# Fitting a nanobody to the helical face of a DUF1617 protein

The surface covered by the binder is a largely helical face of a DUF1617 family protein from Carnobacteriaceae, possibly a single domain of it. Leucine, valine, alanine and methionine side chains lie there among polar and charged ones. All structures and binding outcomes here are computed predictions, with no experimental measurement behind them.

Target sequence: MKNYEIANINGVLMELLDQPIKGKLKFKLFKLKVELENKLKVVSETLKDVEDEEERTEIINEEQEVSFETFEESDLENLELSIRQLSALQPILKGEC

Starting nanobody (VHH): QVQLAESGGGLVQAGGSLRLSCAASGRLSDFDYAGWFRQAPGKERDFVAGIDIIFRNTYYADSVKGRFTITRDNYKNTLYLQMDSLKPEDTAVYYCKGDNSFNYFSVSGGVWGQGTLVTVSS

Backbone model:
């Protein structure tokens, strides 16, 4: 998963924090949030000393291994998502295109 | 430690616009996250808008989407909130926050400004 994808997914999860979310989906999203935050800390530390825009772009486009249970589209049906939010979540969906 | 100071608040008629400024005493890039919160009289402090300093993504509360715009000026170390189509419900003290966490809804920790009052009359 590319670092900018990790950041975009984490951003959607932050936008969802105040929504009441039921049952097992809440815990699944929480575990994902924790994993993404850990990966973003690595990126933040790496970018602290980078002032060159081309180097920054390279790092943002690098891949990290992200461990999570894939989500079904039916999991997302319980959430009120914008088209932008749904698009950002594609990398965590089973059978994304 | 970087200090934050808000300005640009005032009285405005409903449908009007205001631009809030948040000046940093140091570099905004020393934060991972910067944003705006507001507190209406008798209410808790609520998230308004934020910017991810690292990835440059912006975030908005649903109540302000499409009306408010967060930006920053790297040369001036200043965070801006452009507020358009203002409603009486937007009346609050607006606070600037800088933070190094990835949970921008938290009111714990971080660096806060003193606040600037925005009053929207009908």
């Amino acid at each position: 998963m590319k670092n900018y994808e990790i950041a975009n997914i984490n951003g959607v999860l932050m936008e969802l924090l105040d929504q009441p979310i039921k049952g097992k989906l809440k815990f699944k999203l929480f575990k994902l949030k924790v994993e993404l935050e850990n990966k973003l800390k690595v990126v933040s530390e790496t970018l602290k000393d980078v002032e060159d825009e081309e180097e920054r772009t390279e790092i943002i486009n690098e891949e990290q291994e992200v461990s999570f249970e894939t989500f079904e589209e039916s999991d997302l049906e319980n959430l009120e998502l914008s088209i932008r939010q749904l698009s950002a979540l594609q990398p965590i969906l089973k059978g994304e295109c | 430690q970087v200090q934050l100071a808000e300005s640009g608040g005032g009285l405005v008629q409903a449908g009007g616009s205001l631009r809030l400024s948040c000046a940093a005493s140091g570099r905004l890039s020393d934060f991972d996250y910067a944003g705006w919160f507001r507190q209406a009289p008798g209410k808790e402090r609520d998230f308004v808008a934020g910017i991810d300093i690292i990835f440059r993504n912006t975030y908005y509360a649903d109540s302000v989407k499409g009306r408010f715009t967060i930006t920053r000026d790297n040369y001036k170390n200043t965070l801006y909130l452009q507020m358009d189509s203002l409603k009486p419900e937007d009346t609050a003290v607006y606070y600037c926050k800088g933070d190094n966490s990835f949970n921008y809804f938290s009111v714990s920790g971080g660096v806060w400004g003193q606040g600037t009052l925005v009053t929207v009359s009908s």

Numbering runs sequentially along each chain and follows no antibody scheme. Mutations are always in the binder. Each candidate is built from, and compared with, the reference, meaning the best design so far.

## The contacts of CDR2 and CDR3

The first candidate is Asn57→Lys/Phe102→Ser. Asn57 hydrogen-bonds to target Asn8, and Phe102 rests against target Glu37, Leu40 and Lys41. The pair is computed to be unfavorable, and no reliable pose emerges. Losing either the hydrogen bond or the ring could be responsible.

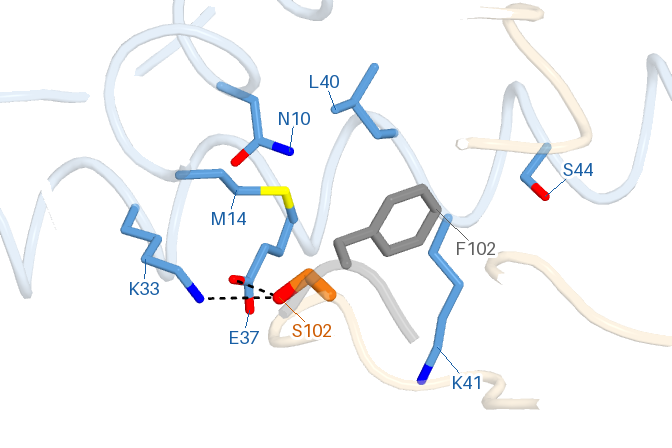
Phe102→Ser near target Glu37, Leu40 and Lys41, with the old side chain gray, the new one orange and target residues blue. The close-ups each come from a single predicted structure, whose polar contacts are dashed; the text follows the consensus of the predictions, so the two can differ.

Arg56→Gln replaces a residue that forms a salt bridge with target Glu53 but also lies against the target's own Arg56. The computed effect is neutral. Gln56 holds no steady contact, and binder Ile54 gains packing on target Ser44 while losing its backbone hydrogen bond to target Arg56. Attraction and repulsion may have roughly cancelled for the arginine.

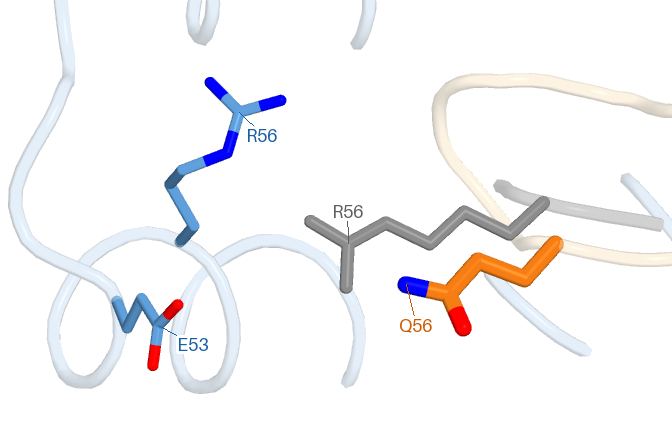
Binder Arg56→Gln beside target Glu53 and Arg56.

Ile54→Asp/Phe55→Tyr/Phe102→Gly alters three hydrophobic residues. Besides the Phe102 contacts, it involves Ile54 on target Leu47, and Phe55 among target Asn3, Tyr4, Ala7, Leu40, Val43 and Ile60. This set is computed to be strongly unfavorable, leaving the pose uncertain. A charge and a hydroxyl plausibly suit these greasy surroundings poorly.

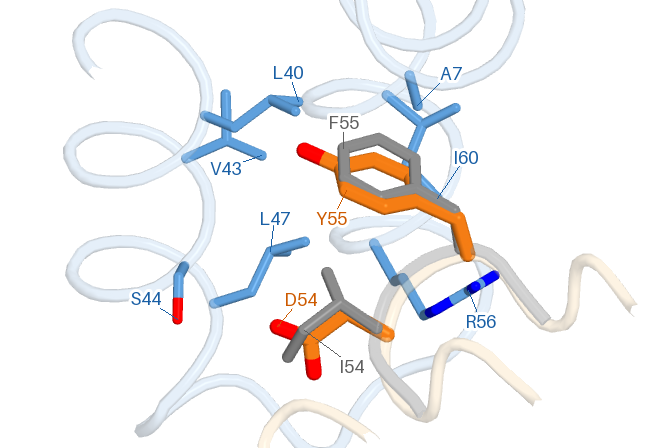
Phe55→Tyr and Ile54→Asp, overlaid on the reference pose near target Leu40, Val43 and Leu47.

Phe102→Asn removes only the ring lying on target Glu37, Leu40 and Lys41. Predicted binding is essentially unchanged. Asn102 contacts target Met14 and hydrogen-bonds to target Glu37, although binder Asp32 loses its hydrogen bond to target Ser44. A polar contact can apparently stand in for this ring.

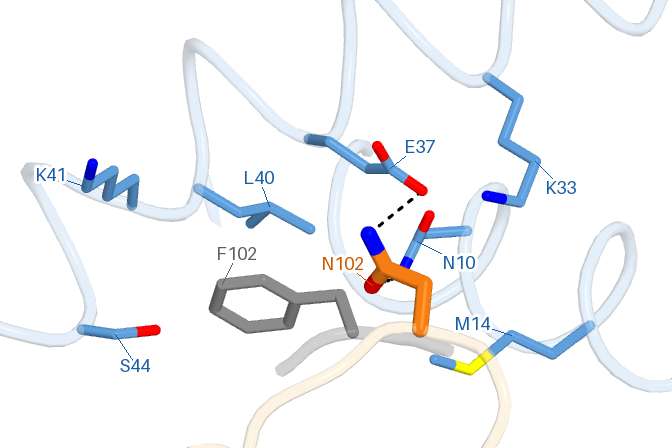
Phe102→Asn near target Met14 and Glu37.

In Asp32→Ser/Ile54→Leu/Asn103→Tyr, the original residues respectively hydrogen-bond to target Ser44, pack against target Leu47, and graze target Met14 and Leu17. The combination is computed to be unfavorable. With no dependable pose, the contacts cannot show why.

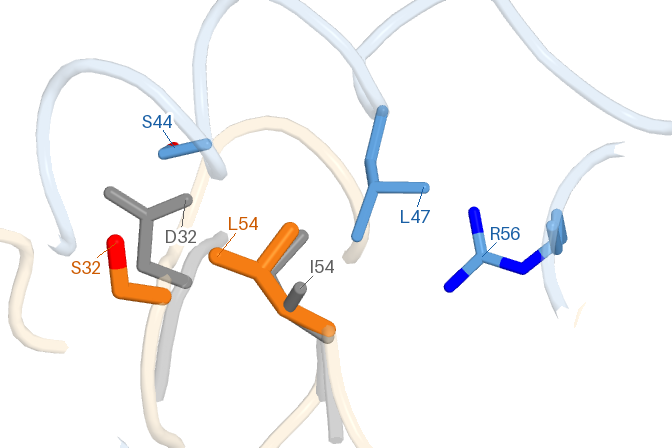
Ile54→Leu and Asp32→Ser beside target Ser44, Leu47 and Arg56.

Phe55→Asn/Asn57→Arg/Phe105→Tyr changes the ring beside target Leu40 and Val43, the partner of target Asn8, and a ring lying on target Met14 and Leu17. The computed result is strongly unfavorable, and the binder finds no convincing placement. Losing the extensive Phe55 packing is a plausible cause, though it is not tested alone.

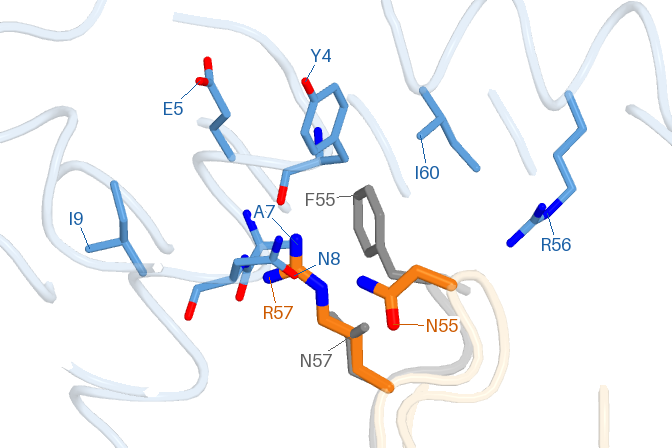
Phe55→Asn and Asn57→Arg, overlaid on the reference pose near target Tyr4, Ala7 and Asn8.

## CDR1 and the edges of the interface

Ser29→Lys lengthens a CDR1 residue that has no steady target contact. It is computed to be favorable, and this candidate becomes the reference. Lys29 packs on target Lys48, hydrogen-bonds to the backbone of target Lys48 and Val50, and forms a salt bridge with target Glu51. Binder Ile54 also gains contact with target Ser44. Backbone carbonyls at a helix end often lack partners, which probably suits a long side chain with a positive tip.

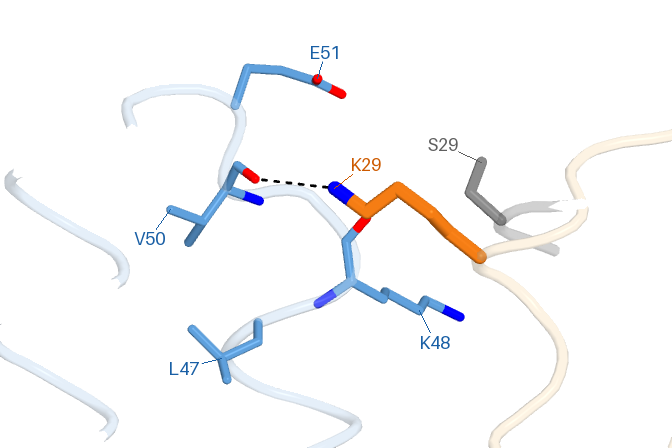
Ser29→Lys near target Lys48, Val50 and Glu51.

Tyr59→Ser/Tyr104→Gln exchanges two rings, the first on target Gly11 and Glu15, the second on target Met14. The calculation finds little difference, and the reference stays. Ser59 has no lasting contact, while Gln104 still packs on the methionine. Neither ring seems essential.

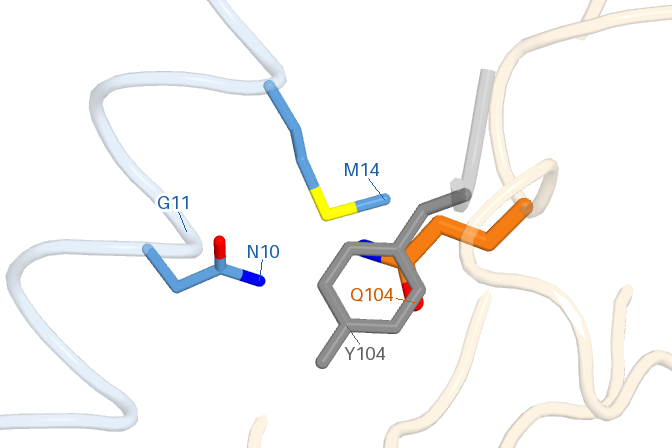
Tyr104→Gln near target Asn10, Gly11 and Met14.

Next is Arg27→Thr/Ile54→Arg/Asn103→Tyr. Arg27 forms a salt bridge with target Asp49, Ile54 lies on target Ser44 and Leu47, and Asn103 touches target Met14. Together the mutations are computed to be unfavorable. Thr27 loses the bridge, Arg54 keeps the packing but approaches target Lys48, and Tyr103 only brushes the surface. Lost attraction and added repulsion may both contribute.

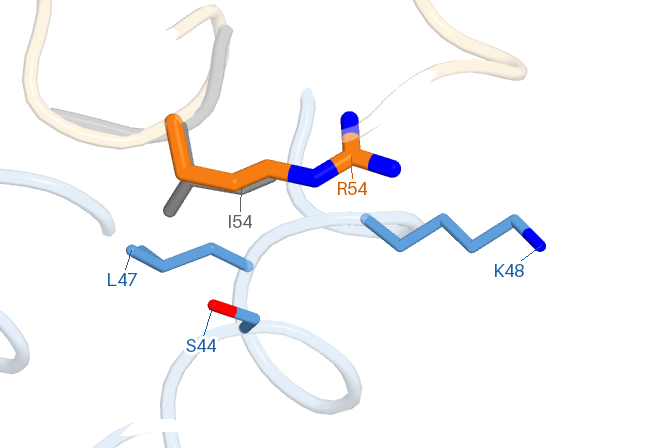
Ile54→Arg beside target Ser44, Leu47 and Lys48.

Tyr33→Val/Asp52→Asn/Asn103→Asp involves lighter contacts: Tyr33 has no steady partner, Asp52 skims target Ala7, and Asn103 meets target Met14. The computed outcome is about even, so none is kept. Val33 and Asn52 hold no contact and Asp103 grazes target Met14 and Leu17, consistent with peripheral roles.

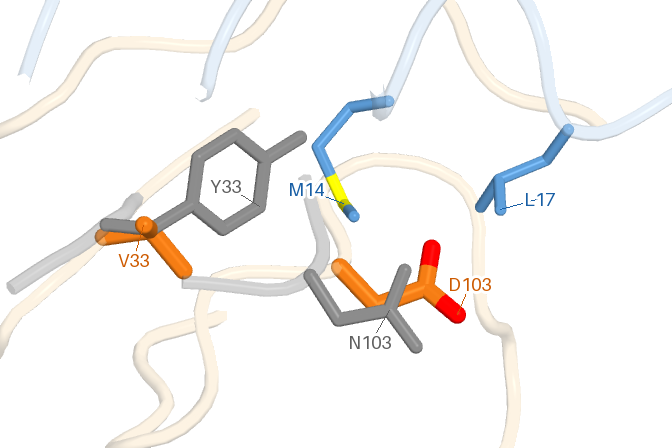
Asn103→Asp and Tyr33→Val, with target Met14 and Leu17.

Asp32→Gln/Asn103→Asp combines that same mutation at 103 with one at Asp32, which in this reference pairs with target Lys41 and hydrogen-bonds to target Ser44. This candidate is computed to be favorable and becomes the reference. Gln32 keeps only the hydrogen bond, and Asp103 sits near the like charge of target Glu37. Binder Ile54 gains target Lys48, while binder Phe55 trades target Asn3, Tyr4 and Ile60 for Leu47. The mutated residues' own contacts do not explain the gain, which may come from this resettling of CDR2.

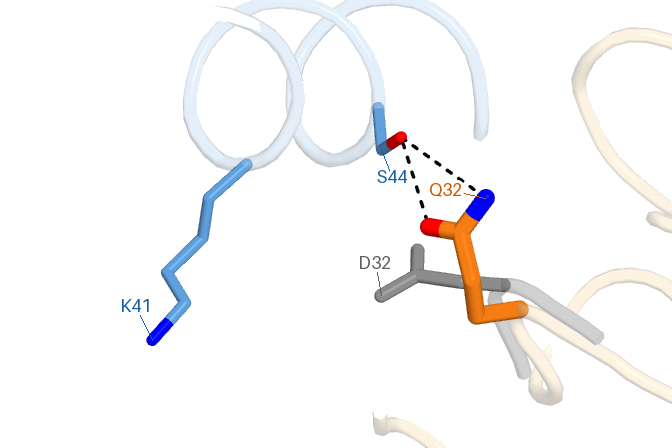
Asp32→Gln beside target Lys41 and Ser44.

Gln32→Arg/Asn100→Tyr enlarges both the partner of target Ser44 and a residue just within reach of target Lys48. Here the prediction is strongly unfavorable. Arg32 loses the hydrogen bond and only skims target Asn10, Leu40 and Ser44, while Tyr100 finds no steady partner. Arginine may be too long for this site, or too positive near target Lys41.

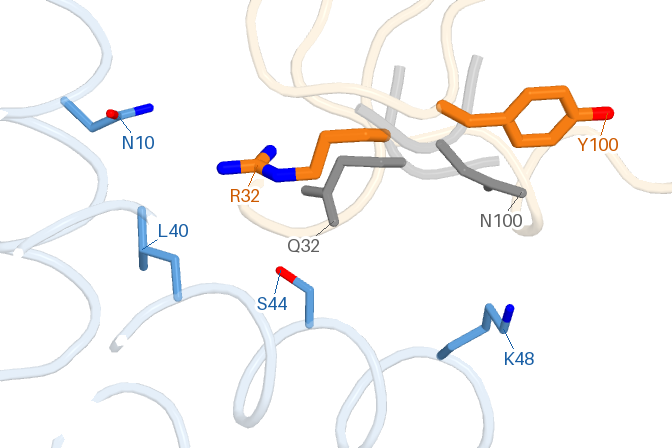
Gln32→Arg and Asn100→Tyr, with target Asn10, Leu40, Ser44 and Lys48.

## The polar stretch of CDR2

Thr58→Ile changes a residue with no steady target contact. It is computed to be neutral and is not retained. Ile58 likewise makes no contact, so its added hydrophobicity presumably goes unused.

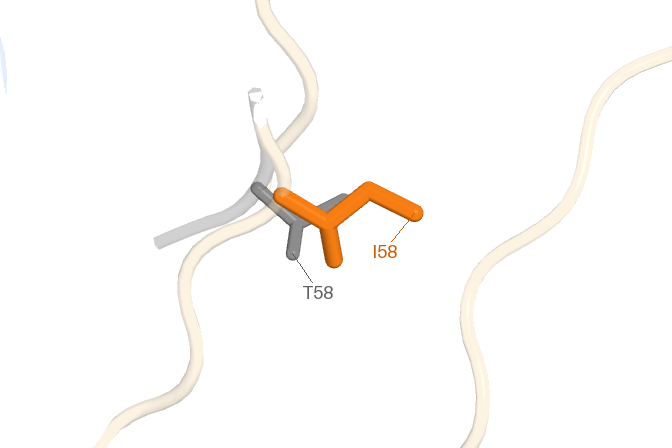
Thr58→Ile, with no target residue close enough to draw.

Arg56→Lys/Asn57→Ser/Tyr59→Asn replaces the partners of target Glu53, Asn8, and Gly11 and Glu15, respectively. The trio is computed to be strongly unfavorable, with no trustworthy pose. Weakening several neighboring contacts at once may unseat the loop.

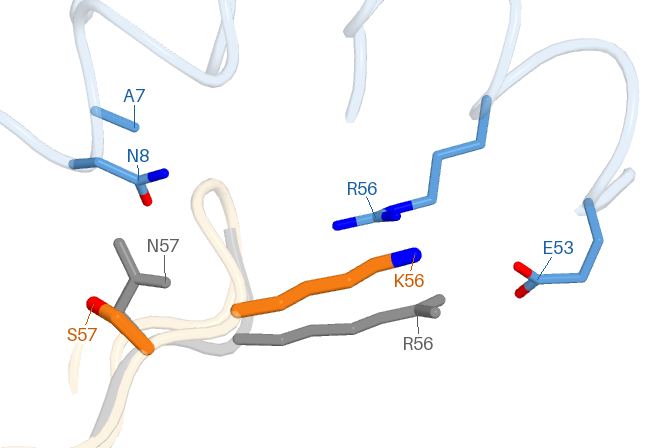
Arg56→Lys and Asn57→Ser, overlaid on the reference pose near target Asn8, Glu53 and Arg56.

Arg56→Gln/Tyr59→Asn leaves Asn57 in place while changing the salt bridge to target Glu53 and the ring on target Gly11 and Glu15. Again the computed effect is strongly unfavorable and the pose unresolved. Gln56 and Ser59 were each tolerated in earlier candidates, so either asparagine suits position 59 poorly or the loop cannot spare both contacts.

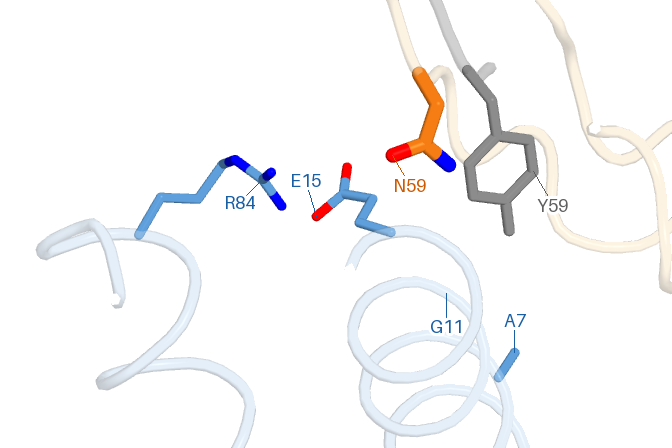
Tyr59→Asn near target Gly11 and Glu15.

In Asp30→Ser/Asn57→Asp, Asp30 lightly touches target Lys48 and Asn57 supplies the hydrogen bond to target Asn8. These mutations are computed to be strongly unfavorable, and no clear binding geometry remains. Aspartate keeps the shape of asparagine but lacks its side-chain donor, which may matter, although Ser30 could share the blame.

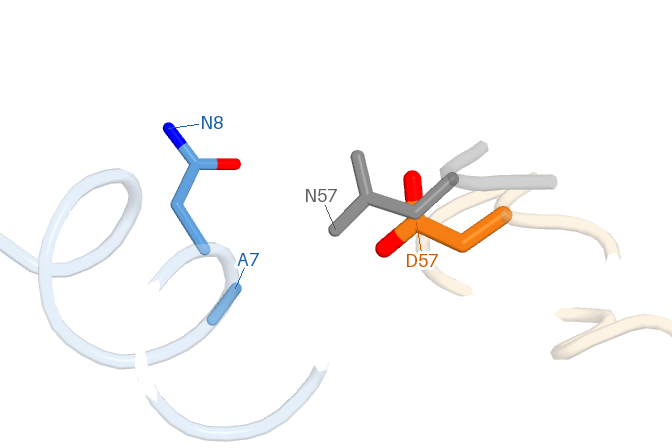
Asn57→Asp beside target Ala7 and Asn8.

## CDR3 and the surface around target Met14

Tyr33→Val/Ser101→Gly/Phe105→Lys changes two residues without steady contacts, along with Phe105, which now lies on target Met14 and Glu15. The set is computed to be favorable and becomes the reference. Val33 and Gly101 still make no steady contact, whereas Lys105 forms a salt bridge with target Asp18. A positive charge plausibly suits this acidic rim better than a ring does, though the other mutations may help by altering loop shape.

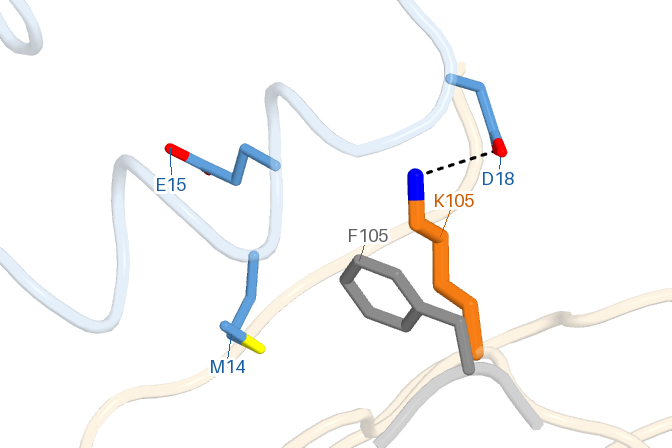
Phe105→Lys near target Met14, Glu15 and Asp18.

## What this surface asks of a binder

The best design overall carries Ser29→Lys/Asp32→Gln/Tyr33→Val/Ser101→Gly/Asn103→Asp/Phe105→Lys. Its predicted binding is far better than that of the starting nanobody, and its interface is modelled with confidence.

Final sequence: QVQLAESGGGLVQAGGSLRLSCAASGRLKDFQVAGWFRQAPGKERDFVAGIDIIFRNTYYADSVKGRFTITRDNYKNTLYLQMDSLKPEDTAVYYCKGDNGFDYKSVSGGVWGQGTLVTVSS

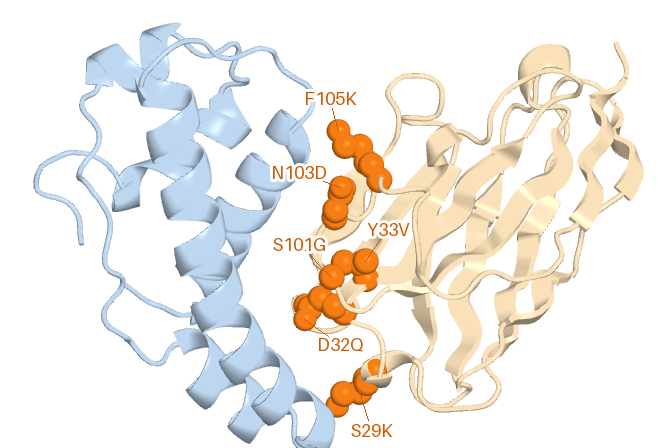
The final complex, with the target pale blue, the binder pale orange and the side chains that differ from the start as orange spheres.

The predictions favor a hydrophobic center, with binder Ile54 and Phe55 covering target Ala7, Leu40, Val43 and Leu47. Beside it they favor neutral amides: Asn57 for target Asn8 and Gln32 for target Ser44. Every candidate that replaces Ile54, Phe55 or Asn57 fares worse, although always with other mutations present.

At the rim, the predictions favor long, positive side chains. Binder Arg27 pairs with target Asp49, Lys105 pairs with target Asp18, and Lys29 reaches the backbone of target Leu47, Lys48 and Val50. Only Lys29 shows its benefit in isolation. Binder positions 58, 102 and 104 appear more permissive.

The predictions argue against charge at binder position 54, a more polar residue at 55, arginine at 32, tyrosine at 103, and replacing Arg56 and Tyr59 together. Each of these cautions rests on combined mutations.